Changing a nanobody against a TraR/DksA family regulator

The target was a TraR/DksA family transcriptional regulator from Sphingomonadales.

Target sequence, possibly one domain of the protein: MADLAKAKELLDSQLAEMKARLEHIESDLAEPMDADSSERAAQMEDDESLEGQAAVVSRRITATQRALLRVEDGSYGECLECGADISEGRLNARPESVLCIACAQKG

Starting nanobody, numbered sequentially rather than by an antibody scheme: QVQLVESGGGLVQVGGSLRLSCVVSGSISRSSLMGWYRQAPGKRREMVADIDYYGSPEYAGSVKGRFTISRDNAKKTSYLQMNNVKPEDTGVYYCRLLYSSSYWGQGTQVTVSS

Folding the sequences together gives this model.
């Protein structure tokens, strides 16, 4: 019970932070393309990097959302592979974790 | 306002296949999670599958290997391919869109008959 409330607080905070990062990236991606060919080339290179960053942030948002859903249904903190408890230290550092360290190292 | 419309439900024989679709009207974010849930009579609504914007799926253990979720972001549509269906797959299937809020479809009945 107390651990689930702490997990929810960490996940909510992480979700808000990641969504803010994604909004910033999406704002930069929406900027009009420069007509100057040298600036357009640099902007296209920056956009490719931003798309990669957006994908990374989005996947972490997804993992955080899925973790919150597991808090809601009561399964949070159990390794999806073996069912063992995920360590408190691992969950404190990365609350969206779904595998214990042993199972994570197998993959 | 975001609206979700499911289609493809109906009667299917044990061992058969059925494909559900859910079309979203409105904007879709890169951080959206599209999902399918089901509810059998007298039971709680349970997750079946979900999929993120980049195509990363997650499945309930009871359907893994039999069901496949996919999404087409250009069409704002998620699909649930149900193969080798079993009687316990009977229920009302709801699509879900999760971003800031959770949006639900009205549900579509799937009935597995022997």
């Amino acid at each position: 019970m107390a651990d689930l409330a702490k997990a929810k607080e960490l996940l909510d905070s992480q979700l808000a932070e990641m969504k803010a990062r994604l909004e910033h990236i999406e704002s930069d991606l929406a900027e009009p393309m420069d007509a100057d060919s040298s600036e357009r080339a640099a902007q296209m290179e920056d956009d490719e990097s931003l798309e990669g960053q957006a994908a990374v942030v989005s996947r972490r948002i997804t993992a955080t959302q899925r973790a919150l859903l597991r808090v809601e249904d009561g399964s949070y903190g159990e390794c999806l592979e073996c069912g063992a408890d995920i360590s408190e230290g691992r969950l404190n550092a990365r609350p969206e974790s779904v595998l214990c360290i042993a199972c994570a190292q197998k993959g | 306002q975001v609206q979700l419309v499911e289609s493809g439900g109906g009667l299917v024989q044990v061992g058969g296949s059925l494909r559900l679709s859910c079309v979203v009207s409105g904007s879709i974010s890169r951080s959206s999670l599209m999902g399918w849930y089901r509810q059998a009579p007298g039971k709680r609504r349970e997750m079946v599958a979900d999929i993120d914007y980049y195509g990363s799926p997650e499945y309930a253990g009871s359907v893994k290997g039999r069901f496949t979720i996919s999404r087409d972001n250009a069409k704002k549509t998620s699909y649930l391919q149900m193969n080798n269906v079993k009687p316990e797959d009977t229920g009302v299937y709801y699509c879900r869109l999760l971003y800031s809020s959770s949006y639900w479809g009205q549900g579509t009945q799937v009935t597995v008959s022997s």

All structures and binding outcomes here were computed, and none was measured in the laboratory.

The first variant carried Y54W in the binder's CDR2 loop, where Tyr54 lay against target Ala55 and Ser58. Predicted binding was essentially unchanged, and the starting design remained the running best. Trp54 rested on target Ser58 alone, so the larger ring apparently found no useful extra surface.

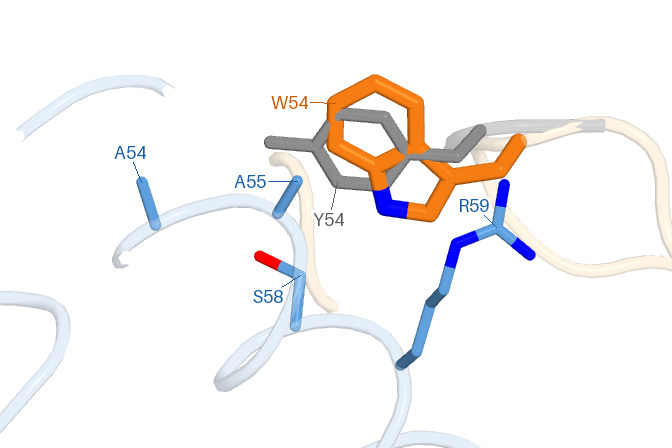
Y54W near target Ala55 and Ser58, with the old side chain gray, the new one orange and target residues blue. These views use one predicted model apiece and draw its polar contacts as dashes; the text counts only contacts that most of the models share.

The next variant combined L98N and Y99F in CDR3. Binder Leu98 had sat against target Gln65 and Leu69, while binder Tyr99 leaned on target Lys19 and made a backbone hydrogen bond to it. The predicted effect was neutral, and neither change was kept. Asn98 only grazed its old partners, and Phe99 retained just the hydrogen bond. The lost side-chain packing probably contributed little.

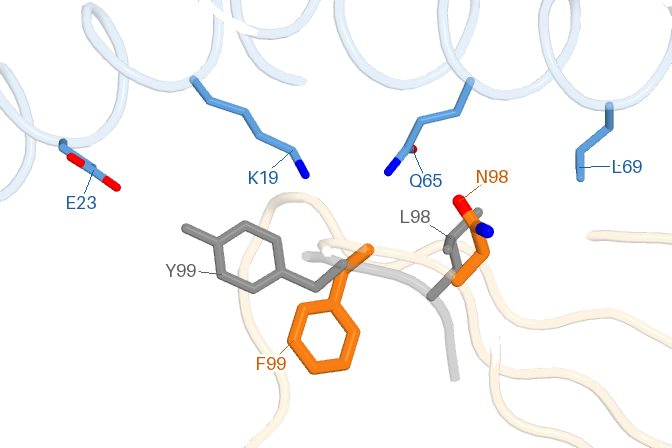
L98N and Y99F with target Lys19, Glu23, Gln65 and Leu69.

L33Y in CDR1 came together with D50W in CDR2. Binder Leu33 had nestled against Gln65 and Arg66 on a target helix, and binder Asp50 had formed a salt bridge with that arginine. Predicted binding was weaker. Tyr33 contacted target Thr62 and Arg66, Trp50 reached target Leu69, and binder Ser31, Asp52 and Ser56 lost their hydrogen bonds to the helix. Removing a charge partner for Arg66 while adding bulky rings may have unsettled this polar network, though the two changes could not be judged separately.

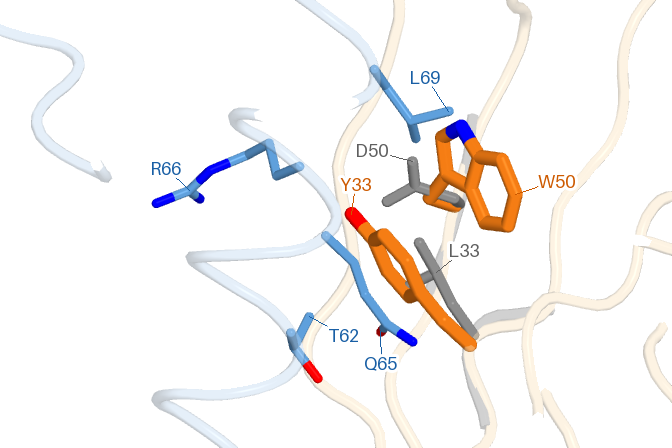
L33Y and D50W with target Thr62, Gln65, Arg66 and Leu69.

Two CDR2 neighbours changed next, through I51F and D52W. Binder Ile51 had only brushed target Arg66, whereas binder Asp52 touched target Thr62 and hydrogen-bonded to it. The predicted effect was strongly negative. The nanobody could not be placed reliably, so no new contacts could be read. Tryptophan might have crowded the target helix, or phenylalanine might have distorted the binder's loop.

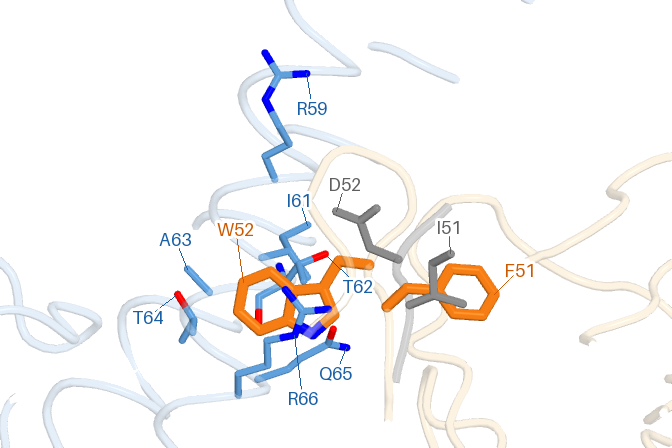
I51F and D52W laid onto the earlier design's pose, near target Arg59, Thr62, Gln65 and Arg66.

Another variant paired S31L with L33Q in CDR1. Binder Ser31 had contacted target Ile61 and made a backbone hydrogen bond to target Gln65, while binder Leu33 covered Gln65 and Arg66. Predicted binding became much weaker. With no dependable model of the complex, the cause remained uncertain, although losing the nonpolar leucine at the centre of the interface was one possibility.

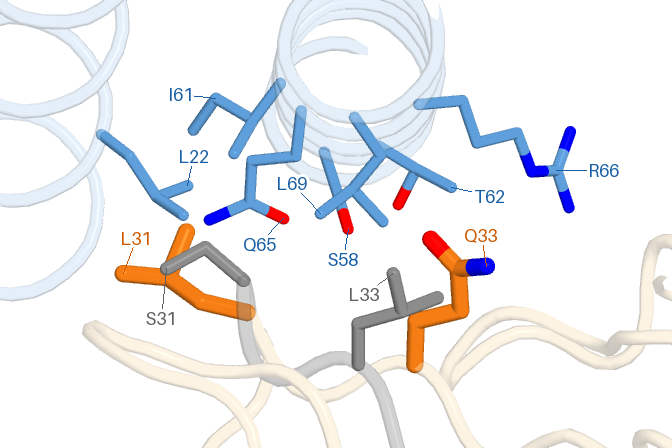
S31L and L33Q with target Leu22, Ile61, Gln65 and Arg66.

D52Q and S56W followed in CDR2. Binder Asp52 had been hydrogen-bonded to target Thr62, and binder Ser56 had a backbone hydrogen bond to target Arg66. Predicted binding stayed about level, leaving the starting design as the running best. Gln52 kept the bond to Thr62 and added one to the backbone of target Ser58. Trp56 preserved the backbone bond and lay against target Arg59. Elsewhere, binder Arg30 and Tyr54 gained hydrogen bonds, but Arg30 lost its salt bridge with target Glu26. The gains may have been offset by that loss, or by the cost of stripping water from polar groups.

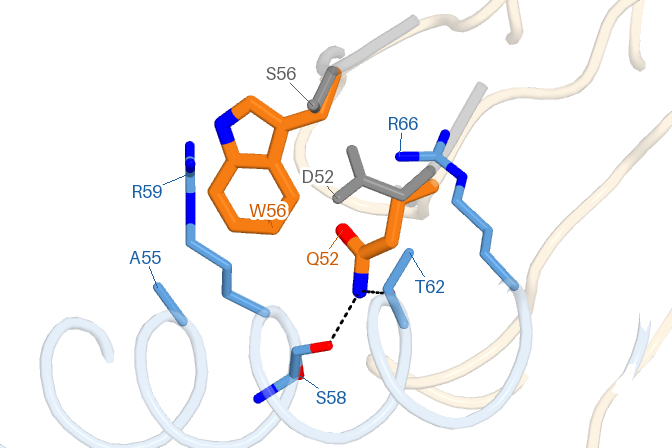
D52Q and S56W with target Ser58, Arg59, Thr62 and Arg66.

The next pair was E58L in CDR2 and L98V in CDR3. Binder Glu58 had formed salt bridges with target Arg66 and Arg70, and binder Leu98 had touched target Gln65 and Leu69. Predicted binding was stronger, and this variant became the running best. Leu58 lay against Arg66 and reached Leu80 in a target loop, while Val98 kept the contact with Leu69. Binder Asp50 now also packed against Arg66, and binder Lys64 gained a salt bridge with target Glu81. Exposed salt bridges compete with water, so covering a nonpolar patch may have been worth more, but neither change was tested alone here.

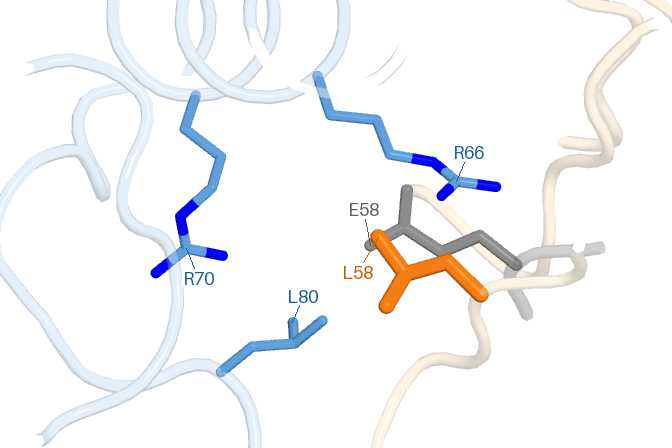
E58L with target Arg66, Arg70 and Leu80.

On that new background, L33Q was combined with P57Y in CDR2. Binder Leu33 still rested on target Gln65 and Arg66, and binder Pro57 scarcely reached Arg66. The result was a large drop in predicted binding. Gln33 hydrogen-bonded to target Thr62, and Tyr57 found no lasting partner. Some contacts appeared elsewhere, but binder Asp50 no longer packed against Arg66, binder Ser31 left target Ile61, and binder Arg30 lost its bridge to target Glu26. Both variants containing L33Q had fared badly, which suggested a need for leucine there, though each carried a second change.

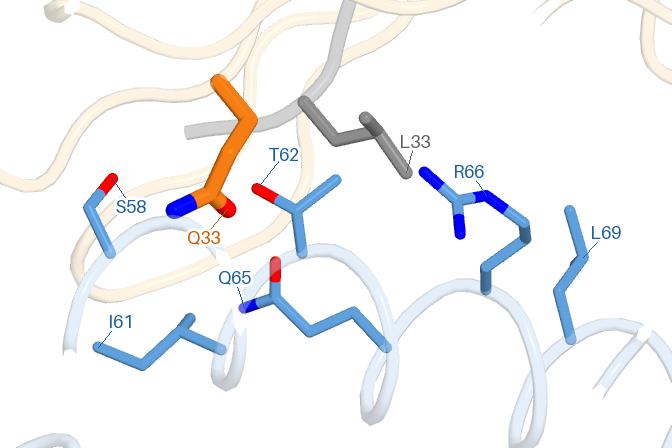
L33Q with target Thr62, Gln65, Arg66 and Leu69.

Y99N then replaced the CDR3 tyrosine that lay along target Lys19 and made a backbone hydrogen bond to it. There was no appreciable change in predicted binding, and the tyrosine stayed. Asn99 lost the packing but kept the bond, as phenylalanine had. A backbone interaction can survive very different side chains, which probably explained this tolerance.

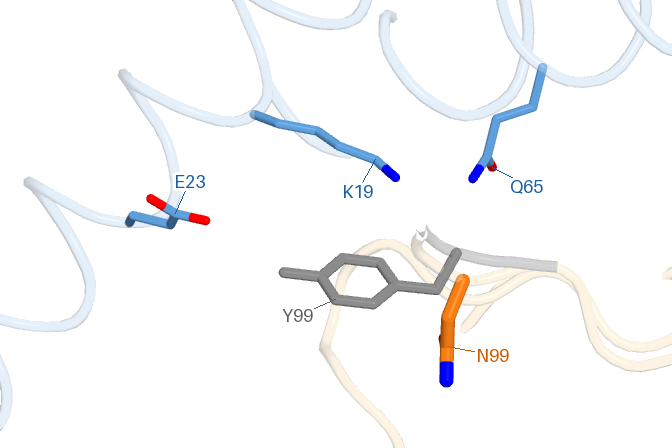
Y99N with target Lys19, Glu23 and Gln65.

R30N in CDR1 was tried with L58Q. Binder Arg30 had formed salt bridges with target Glu26 and Glu51, and binder Leu58 had contacted target Arg66 and Leu80. The predicted effect was negative. Asn30 only skimmed target Leu22 and Glu26, while Gln58 kept the leucine's partners. The cost could have come from the missing positive charge, from a polar amide beside Leu80, or from both.

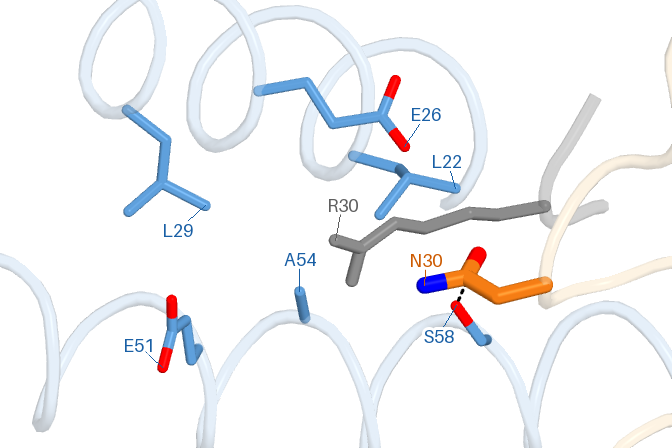
R30N with target Leu22, Glu26 and Glu51.

Y59F removed the hydroxyl from a CDR2 tyrosine that made only glancing contact with target Leu80. Predicted binding held steady, and the change was not kept. Phe59 was just as peripheral, so the hydroxyl seemed to matter little.

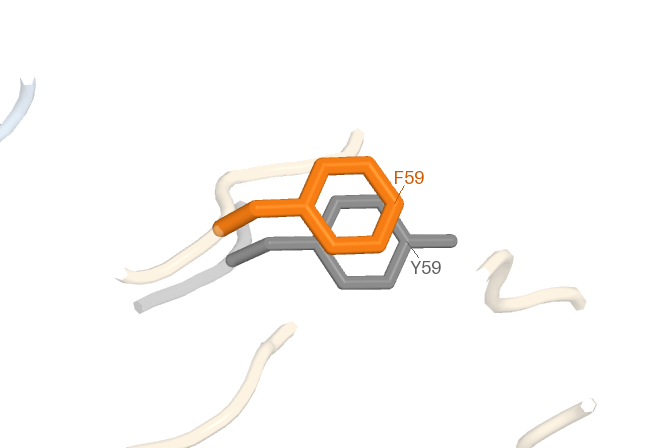
Y59F, with no target residue near enough to be drawn.

The following variant joined L33W with R96K in CDR3. Binder Leu33 had lain against target Gln65 and Arg66, and binder Arg96 had made a salt bridge with target Glu72. Predicted binding was far weaker, and no trustworthy arrangement of the complex emerged. Tryptophan may have been too large for the leucine's place. Lysine kept the charge, but may have lacked the reach and hydrogen-bonding geometry of arginine.

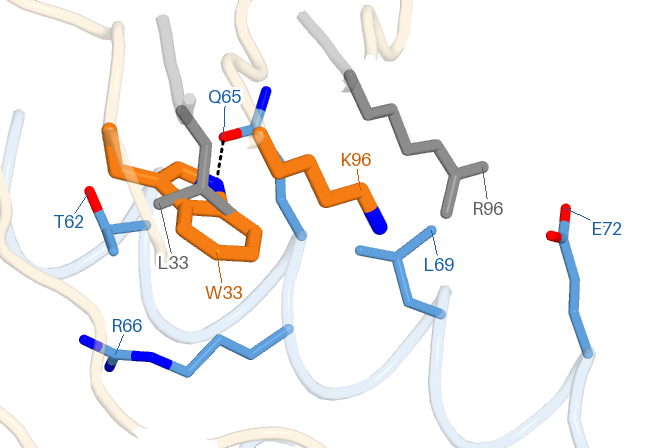
L33W and R96K with target Gln65, Arg66, Leu69 and Glu72.

Y54D changed the CDR2 tyrosine, which in the running best rested on target Ser58. The predicted effect was positive, and the change was carried forward alongside E58L and L98V. Asp54 made no stable contact with the target, and binder Arg30 lost its salt bridge with target Glu26, so the contacts did not explain the gain. Longer-range attraction to nearby target Arg59 was one untested possibility.

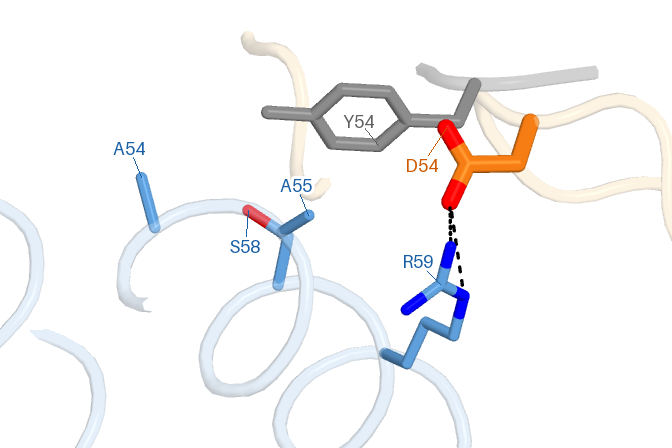
Y54D with target Ala54, Ala55, Ser58 and Arg59.

R96E reversed the charge of the binder residue paired with target Glu72. Predicted binding weakened sharply, and the nanobody's position became uncertain. A glutamate facing another glutamate would be expected to replace attraction with repulsion. Because this change came alone, it pointed to the importance of Arg96 more directly than the variant containing R96K had.

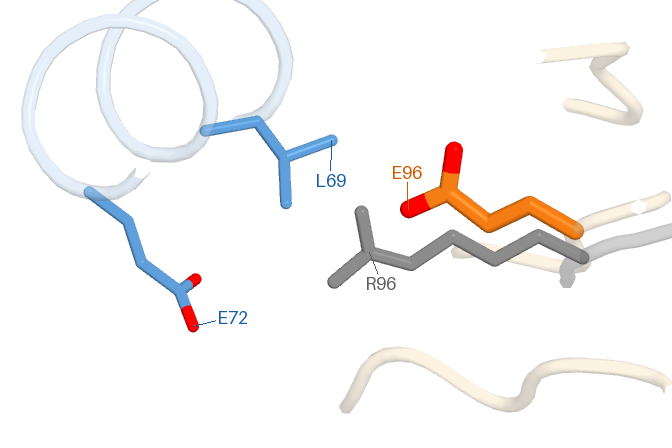
R96E with target Leu69 and Glu72.

D54Y and L58E together restored two starting residues. Binder Asp54 had no regular partner, while binder Leu58 by now touched target Arg66, Leu80 and Val98. The predicted effect was large and negative. Tyr54 returned to target Ala55 and Ser58. Glu58 regained a salt bridge with Arg66 but did not cover the nonpolar loop residues, and binder Lys64 stopped packing against target Glu81. This variant differed from the start only by L98V, which suggested that the valine alone did not account for the earlier gains.

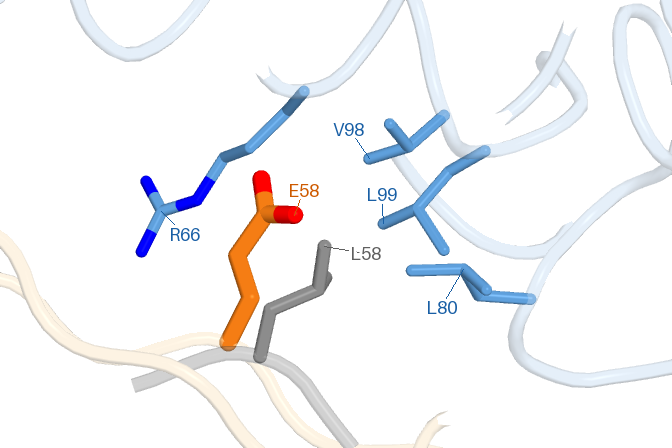
L58E with target Arg66, Leu80, Val98 and Leu99.

S31Q in CDR1 was then paired with Y59F. In the running best, binder Ser31 only lightly touched target Leu22, Ile61 and Gln65, and binder Tyr59 grazed target Leu80. Predicted binding grew stronger, and both changes were kept. Gln31 settled against Leu22 and Ile61 and made a backbone hydrogen bond to Gln65, while Phe59 remained marginal. Binder Arg44, in the framework, also gained a hydrogen bond to the backbone of target Asp73. Since Y59F alone had been neutral on an earlier background, the longer reach of glutamine was the likelier source of the gain.

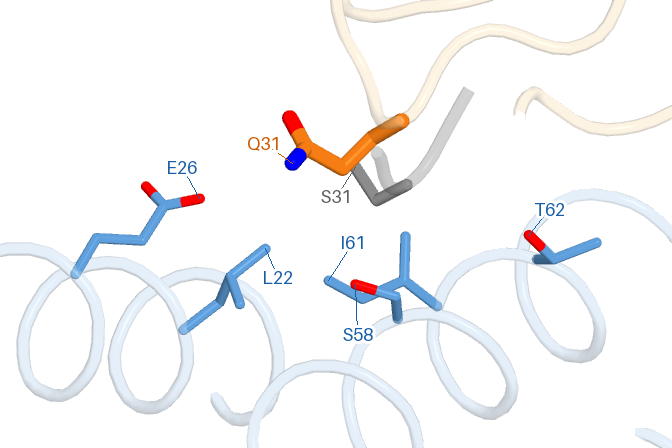
S31Q with target Leu22, Glu26, Ile61 and Thr62.

That variant was the best overall. It carried S31Q, Y54D, E58L, Y59F and L98V, its interface was modelled with confidence, and its predicted binding was much stronger than that of the starting nanobody.

Final sequence: QVQLVESGGGLVQVGGSLRLSCVVSGSISRQSLMGWYRQAPGKRREMVADIDYDGSPLFAGSVKGRFTISRDNAKKTSYLQMNNVKPEDTGVYYCRLVYSSSYWGQGTQVTVSS

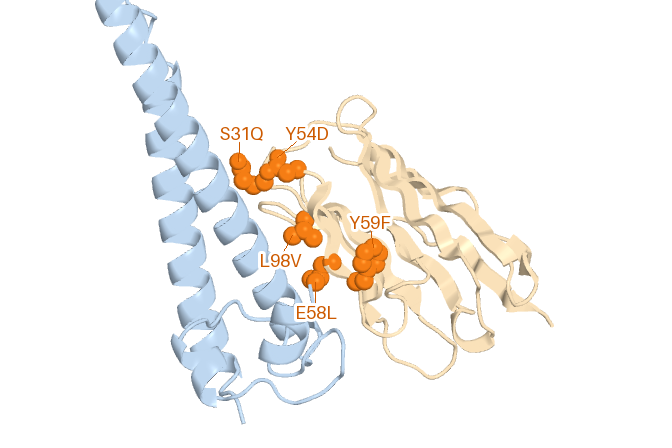
The whole final complex, with the target pale blue, the binder pale orange and side chains that differ from the start as orange spheres.

Taken together, the predictions favored a binder that gripped the target helix from Ile61 to Asp73. Target Arg66 sat at the centre, met by binder Leu33, the negative charge of Asp50 and the backbone of Ser56. On either side, binder Asp52 touched target Thr62, binder Val98 covered target Leu69, and binder Arg96 supplied a positive partner for target Glu72. Further out, the favored designs had glutamine at binder position 31 to reach target Leu22 and Ile61, and nonpolar leucine at 58 against target Leu80 and Val98. The framework helped too, with binder Met47 on target Arg70 and Leu80, and binder Lys64 paired with target Glu81. Aspartate was preferred to an aromatic ring at binder position 54, while positions 59 and 99 tolerated the replacements tried.

The predictions argued most directly against a negative charge at binder position 96. With less certainty, because the changes came in pairs, they also disfavored polar or aromatic replacements for binder Leu33, bulky rings at 50 to 52 or at 57, a polar or acidic residue at 58, and the loss of Arg30.